# Side-chain swaps in a minibinder against a DUF3791 domain-containing protein

The surface that the binder covered on its target, a DUF3791 domain-containing protein from the FCB group, was largely helical. It combined a patch of aliphatic and aromatic side chains with glutamines, an asparagine and a pair of acidic residues. The binder was a helical miniprotein of 87 residues. All structures and effects described here were computed, not measured by experiment.

Target sequence: MNEQQQNRVTYIIYCINAFAERYKLSAKQAFAYLQRFKGLVFLDECYEAEHQLSLSDAVDDLSVICKRNGGGLG

Starting binder sequence: MIKKLKKMLTNAQLMLGIAEAFFDDKPELTKNLLDVLFPNAKDLLKLIEKVDSEEAKQIKKEAKETIEKAKKLNKKLQKKMMFYNSN

Modelled complex:
Amino acid sequence: MNEQQQNRVTYIIYCINAFAERYKLSAKQAFAYLQRFKGLVFLDECYEAEHQLSLSDAVDDLSVICKRNGGGLG
Amino acid sequence: MIKKLKKMLTNAQLMLGIAEAFFDDKPELTKNLLDVLFPNAKDLLKLIEKVDSEEAKQIKKEAKETIEKAKKLNKKLQKKMMFYNSN
Repeated sequence: MNEQQQNRVTYIIYCINAFAERYKLSAKQAFAYLQRFKGLVFLDECYEAEHQLSLSDAVDDLSVICKRNGGGLG
Repeated sequence: MIKKLKKMLTNAQLMLGIAEAFFDDKPELTKNLLDVLFPNAKDLLKLIEKVDSEEAKQIKKEAKETIEKAKKLNKKLQKKMMFYNSN
């Protein structure tokens, strides 16, 4: 496993934890929501752009994407 | 120490969940997640052995359960990747 693959994994975990903090969820609740409403797919596919943003900006993007896909948060 | 162990356990459980979720569509991401999970879980187990508490025993039980699920997923992943490598 190379350093860039480890950074991608770490970033996804950071975003889940930041999302949980924003909406006062457990990490498991945030993961389930982001998985259900395609937030995790968005992070993986848009990693190159998203990881250059602040975590707050990334959580904003996740909120928008998940709401477009049927989520109730945001 | 217990707070650190709980955080390490939660992150390992997240890695497993994400790895399971992407197994069919993005097996390379699953592979990357498992490659991070196993070393982190080994580190967790080493740190747990330095703590003598009932909470640490519970964390150890959950960590071992997570590792066993990750091993089963890794075996499925290896079978899936073997057909790609044999061609």

In the starting model, the binder's first helix laid Leu14, Met15 and Ile18 on a patch formed by target Ile13, Ile16, Ala27 and Phe31, and Phe22 on target Leu40 and Val41. The following loop reached target Asp44 and Glu45, and the second helix ran past target Met1, Gln5, Gln6 and Val9. Each candidate was made from and compared with the baseline, meaning the best design up to that point.

## 1. G17I

Put simply, G17I was predicted to make the binder stick less tightly. Gly17, in the binder's first helix, had only grazed target Phe31, and the isoleucine variant could not be placed reliably on the target. A branched side chain may have needed more room than this close approach allowed. The baseline was kept.

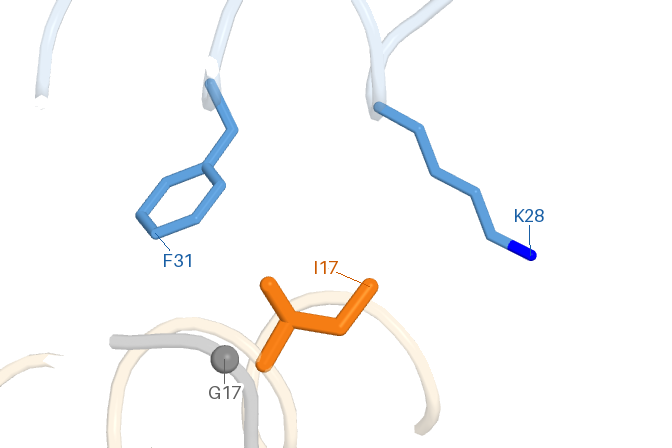
G17I beside target Lys28 and Phe31, with the old side chain in gray, the new one in orange and target residues in blue. Dashes in these pictures mark polar contacts in a single prediction; the discussion ignores those that don't recur across predictions.

## 2. N11F+V36M

With N11F+V36M, the binder was expected to grip the target far worse. Binder Asn11, in the first helix, had lightly touched target Ile13 and Asn17, while Val36, in the second, had rested on target Met1, Gln6 and Val9. Both swaps added bulk, but no dependable complex emerged and the loss could not be assigned to either. Neither was retained.

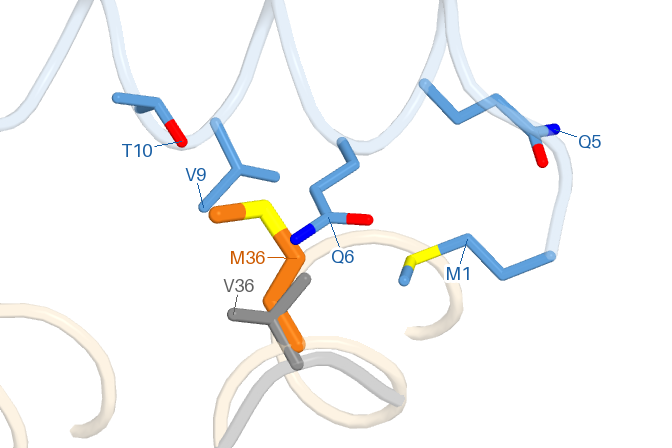
V36M near target Met1, Gln5, Gln6, Val9 and Thr10, with the variant laid onto the earlier design's pose.

## 3. I18V+F22L

I18V+F22L gave what was predicted to be a poorer binder than the baseline. In the first helix, Ile18 had leaned on target Ile16 and Phe31, and Phe22 on target Leu40 and Val41. Both replacements were hydrophobic but smaller, and the candidate's binding mode was uncertain. This pair alone could not separate their effects, and it was set aside.

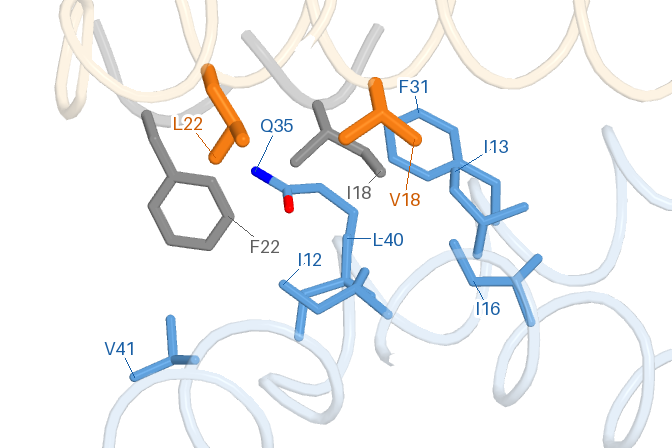
I18V+F22L with target Ile12, Ile13, Ile16, Phe31, Gln35, Leu40 and Val41.

## 4. F22I

F22I rendered the binder far less potent in its modelled binding, and was dropped. Phenylalanine had offered a broad, flat ring to target Leu40 and Val41, whereas isoleucine yielded no trustworthy arrangement. Being shorter and branched near the backbone, it probably could not cover the same surface.

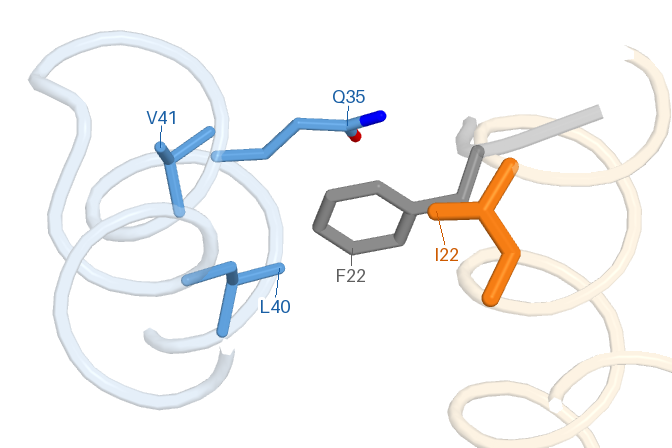
F22I beside target Gln35, Leu40 and Val41.

## 5. K26M

The K26M candidate's affinity was estimated to be lower than the baseline's. Lys26, in the binder's loop, had lain against target Asp44 and formed salt bridges with both Asp44 and Glu45. Methionine offered similar length without a charge, and its complex was poorly defined. The loss of charge pairing was the likely cause, and lysine stayed.

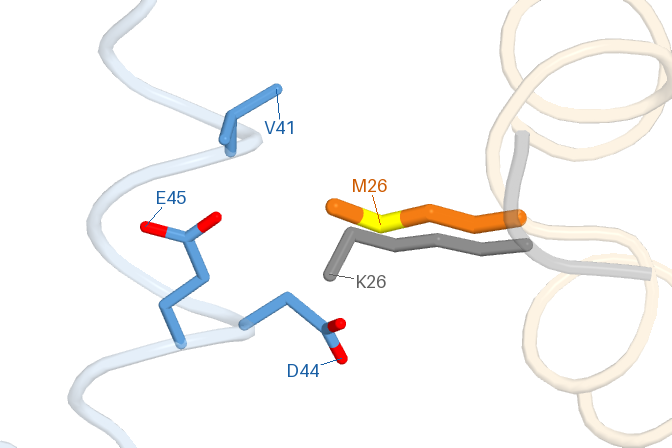
K26M beside target Val41, Asp44 and Glu45.

## 6. F22R

F22R was predicted to make the binder stick less tightly. It replaced the ring on target Leu40 and Val41 with a flexible, positively charged side chain. Although target Asp44 lay nearby, there was no reliable structure to support a new salt bridge. Arginine presumably made an inadequate cover for the two hydrophobic residues, and the baseline stood.

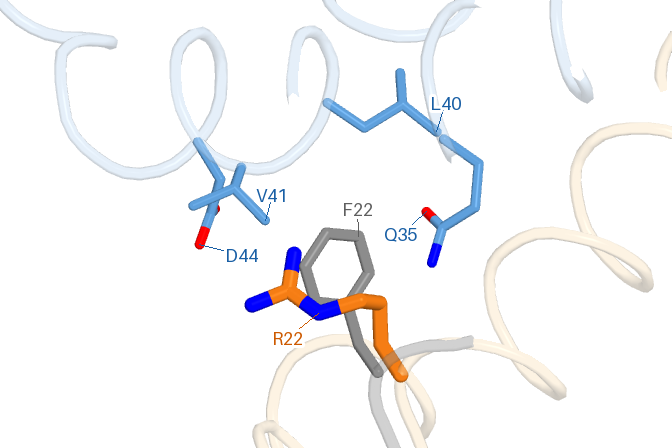
F22R with target Gln35, Leu40, Val41 and Asp44.

## 7. F22L

With F22L alone, the binder's computed grip was far worse, and the swap was discarded. The packing of Phe22 against target Leu40 and Val41 again gave way to an uncertain placement, suggesting that hydrophobicity alone was insufficient. Because I18V+F22L had lost less ground, a smaller residue at binder position 18 may have offset some of the damage.

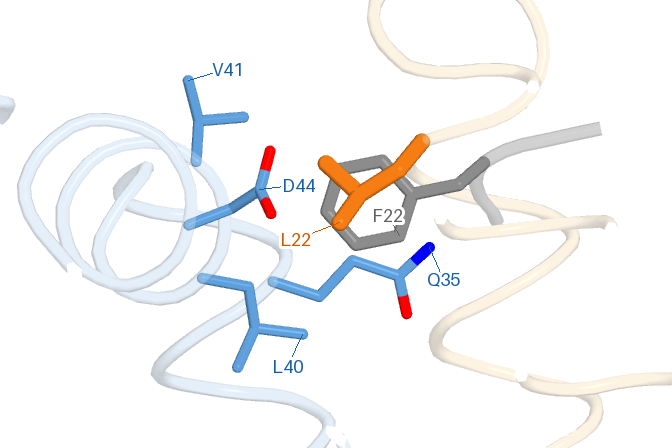
F22L with target Gln35, Leu40, Val41 and Asp44.

## 8. L14I

L14I was modelled as a much poorer binder than the baseline. Leu14, in the first helix, had nestled among target Ile13, Ile16, Ala27 and Phe31, while the isoleucine candidate found no convincing fit. Since the two side chains are isomers, the result pointed to shape, with branching next to the backbone apparently ill suited to this site. Leucine was retained.

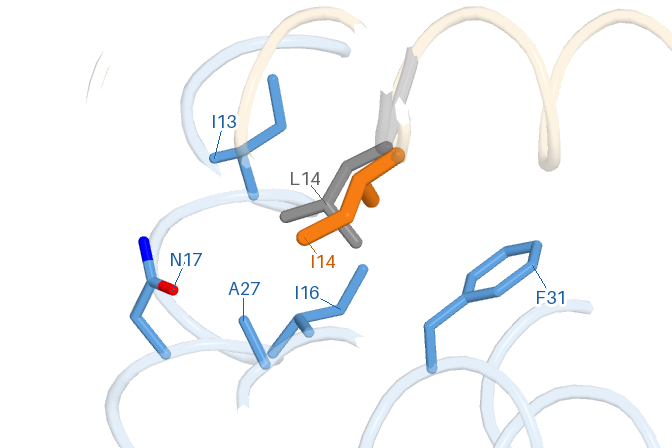
L14I among target Ile13, Ile16, Asn17, Ala27 and Phe31.

## 9. A21E

A21E reduced the binder's predicted potency at the target. Ala21, late in the first helix, had set its methyl group against target Gln35, and with glutamate the docking became doubtful. A longer, charged side chain may have been costly to fit there and shield from water. The starting design remained the baseline.

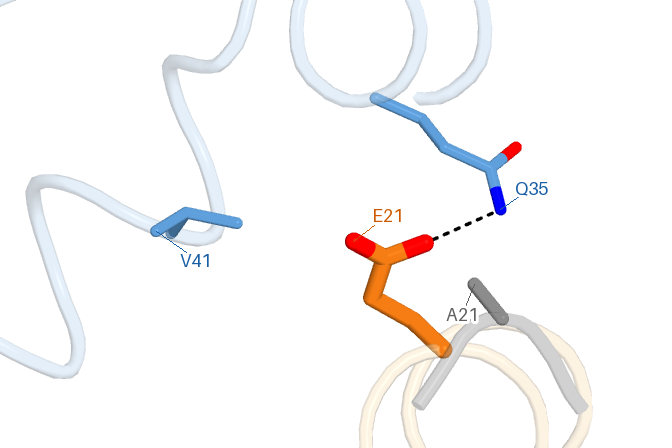
A21E beside target Gln35 and Val41.

## 10. I18T

The I18T candidate's affinity was estimated to be far higher than the baseline's. Ile18 had packed against target Ile16 and Phe31, whereas the smaller, more polar threonine only brushed these and target Ile12 and Ile13. New packing appeared elsewhere: binder Phe22 met target Asp44, binder Leu29 met target Ile12, and binder Asn32 met target Met1. Removing bulk may have let both helices settle more closely, in keeping with the hint from I18V. This candidate became the baseline.

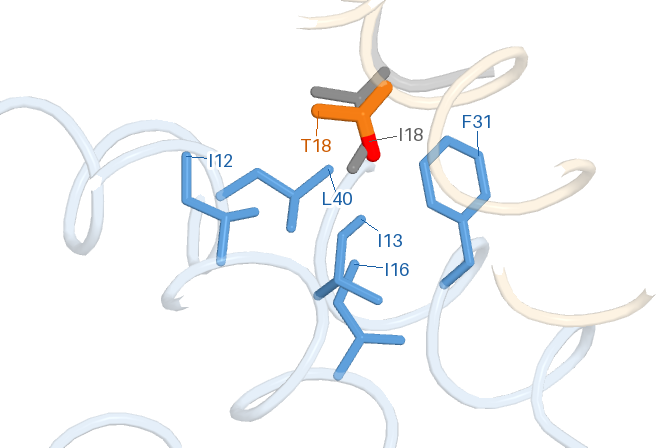
I18T among target Ile12, Ile13, Ile16, Phe31 and Leu40.

## 11. P39K

Put simply, P39K was expected to make the binder stick more tightly. Pro39, in the second helix, had made no consistent contact with the target, and lysine only skimmed target Gln6. So light a contact hardly explained the gain. Proline lacks the backbone NH used in helical hydrogen bonds, so its replacement may have steadied the helix. P39K was carried forward with I18T.

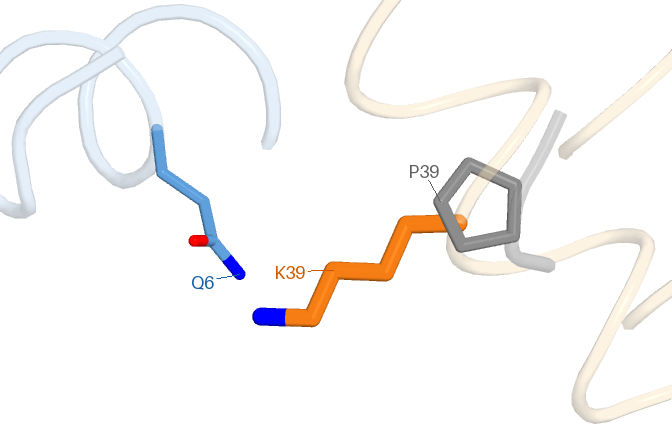
P39K beside target Gln6.

## 12. A21S+L33F

With A21S+L33F, the binder was predicted to grip the target better. In the second helix, Leu33 had rested on target Val9, while phenylalanine extended across Val9, Ile12 and Ile13. Binder Ala21 by now only grazed target Gln35, and serine lightly touched both Gln35 and Leu40. The ring's wider hydrophobic coverage was a plausible contributor, but neither swap was tested alone. Both entered the baseline.

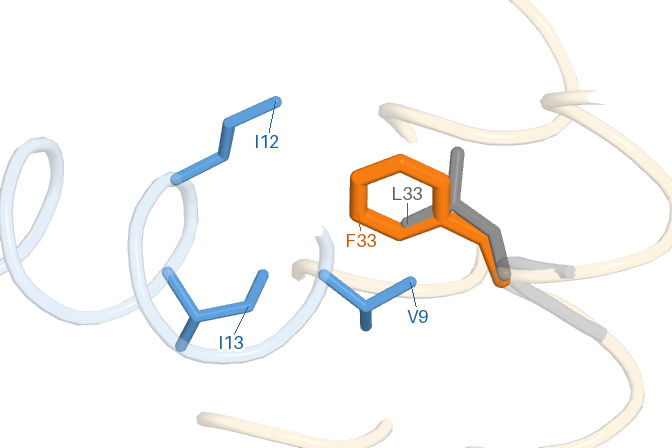
L33F beside target Val9, Ile12 and Ile13.

## 13. S21V+Q78E

S21V+Q78E was computed to bind about on par with the baseline. Valine at binder position 21 packed against target Phe31 and Gln35, replacing serine's glancing contacts. Position 78, in the binder's third helix, had no lasting target contact as either glutamine or glutamate. The added packing brought no evident net benefit, and the pair was not adopted.

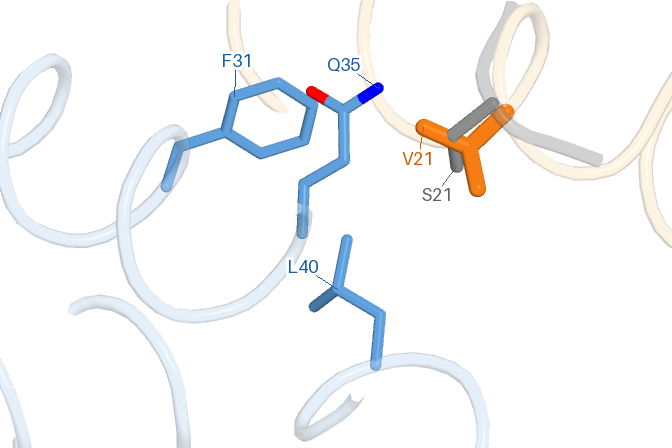
S21V beside target Phe31, Gln35 and Leu40.

## 14. F22I

On the updated baseline, F22I rendered the binder far less potent in its predicted binding. Phe22 had spanned target Leu40, Val41 and Asp44, whereas isoleucine kept no steady hold on any target residue. This supported the inference that the ring's reach and breadth mattered, even after gains elsewhere. Phenylalanine stayed.

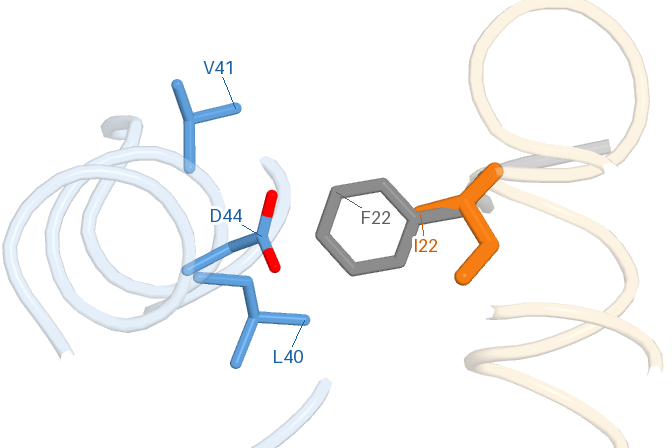
F22I beside target Leu40, Val41 and Asp44.

## 15. K26H+F33L

The affinity of K26H+F33L was estimated to be far below the baseline's. Binder Lys26 had formed a salt bridge with target Asp44, and binder Phe33 had covered target Val9, Ile12 and Ile13. The candidate could not be positioned with confidence. A shorter, mostly neutral histidine probably weakened the charge pairing, and leucine probably gave up hydrophobic coverage, but their shares were unresolved. Neither swap was kept.

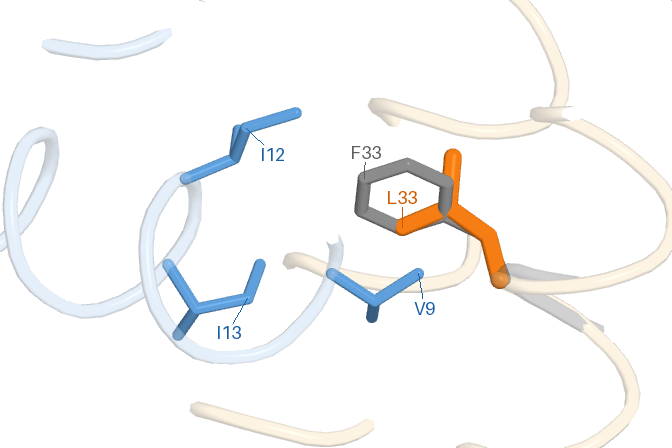
F33L beside target Val9, Ile12 and Ile13.

## 16. S21V+M82A

S21V+M82A was predicted to leave the binder sticking much as before. Val21 again lay against target Phe31 and Gln35, where serine had merely brushed Gln35 and Leu40. Neither methionine nor alanine at position 82, in the binder's third helix, engaged the target consistently. Fuller contact at position 21 thus seemed tolerated but unrewarded, and the baseline was unchanged.

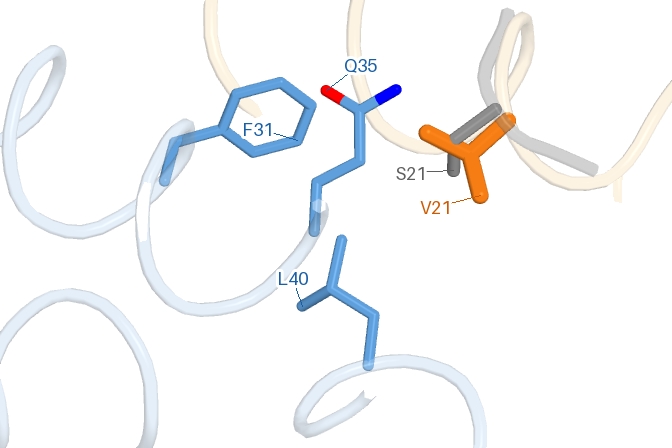
S21V with target Phe31, Gln35 and Leu40.

## Final design and the target's preferences

The best design carried I18T+A21S+L33F+P39K. It was predicted to bind far better than the starting design, and its interface was modelled with confidence.

Final binder sequence: MIKKLKKMLTNAQLMLGTAESFFDDKPELTKNFLDVLFKNAKDLLKLIEKVDSEEAKQIKKEAKETIEKAKKLNKKLQKKMMFYNSN

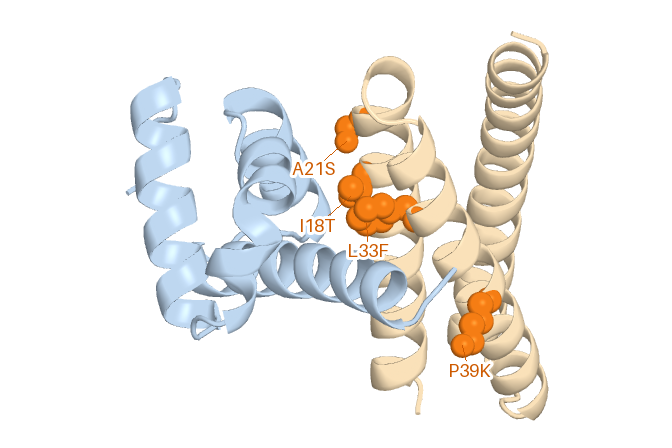
The whole final complex, with the target in pale blue, the binder in pale orange and the side chains that differ from the start as orange spheres.

The predictions favored a hydrophobic interface with particular side-chain shapes. Binder position 14 called for leucine against target Ile13, Ile16, Ala27 and Phe31, and position 22 for phenylalanine against target Leu40, Val41 and Asp44. Phenylalanine at 33 appeared to suit target Val9, Ile12 and Ile13, although that evidence came only from paired swaps. Lysine at 26 supplied a positive partner for target Asp44. In the final model, binder Lys7 and Asn11 also hydrogen-bonded to target Asn17, and binder Met15, Leu29, Asn32, Asp35 and Val36 added packing, though none of these was changed singly.

More contact at a given position was not always better. The predictions preferred a small, lightly touching threonine at binder position 18 and lysine over proline at 39, and accepted either serine or valine at 21. They weighed against isoleucine at 14 or 17, glutamate at 21, enlarging 11 and 36 together, removing the charge at 26 and, most consistently, giving up the aromatic ring at 22.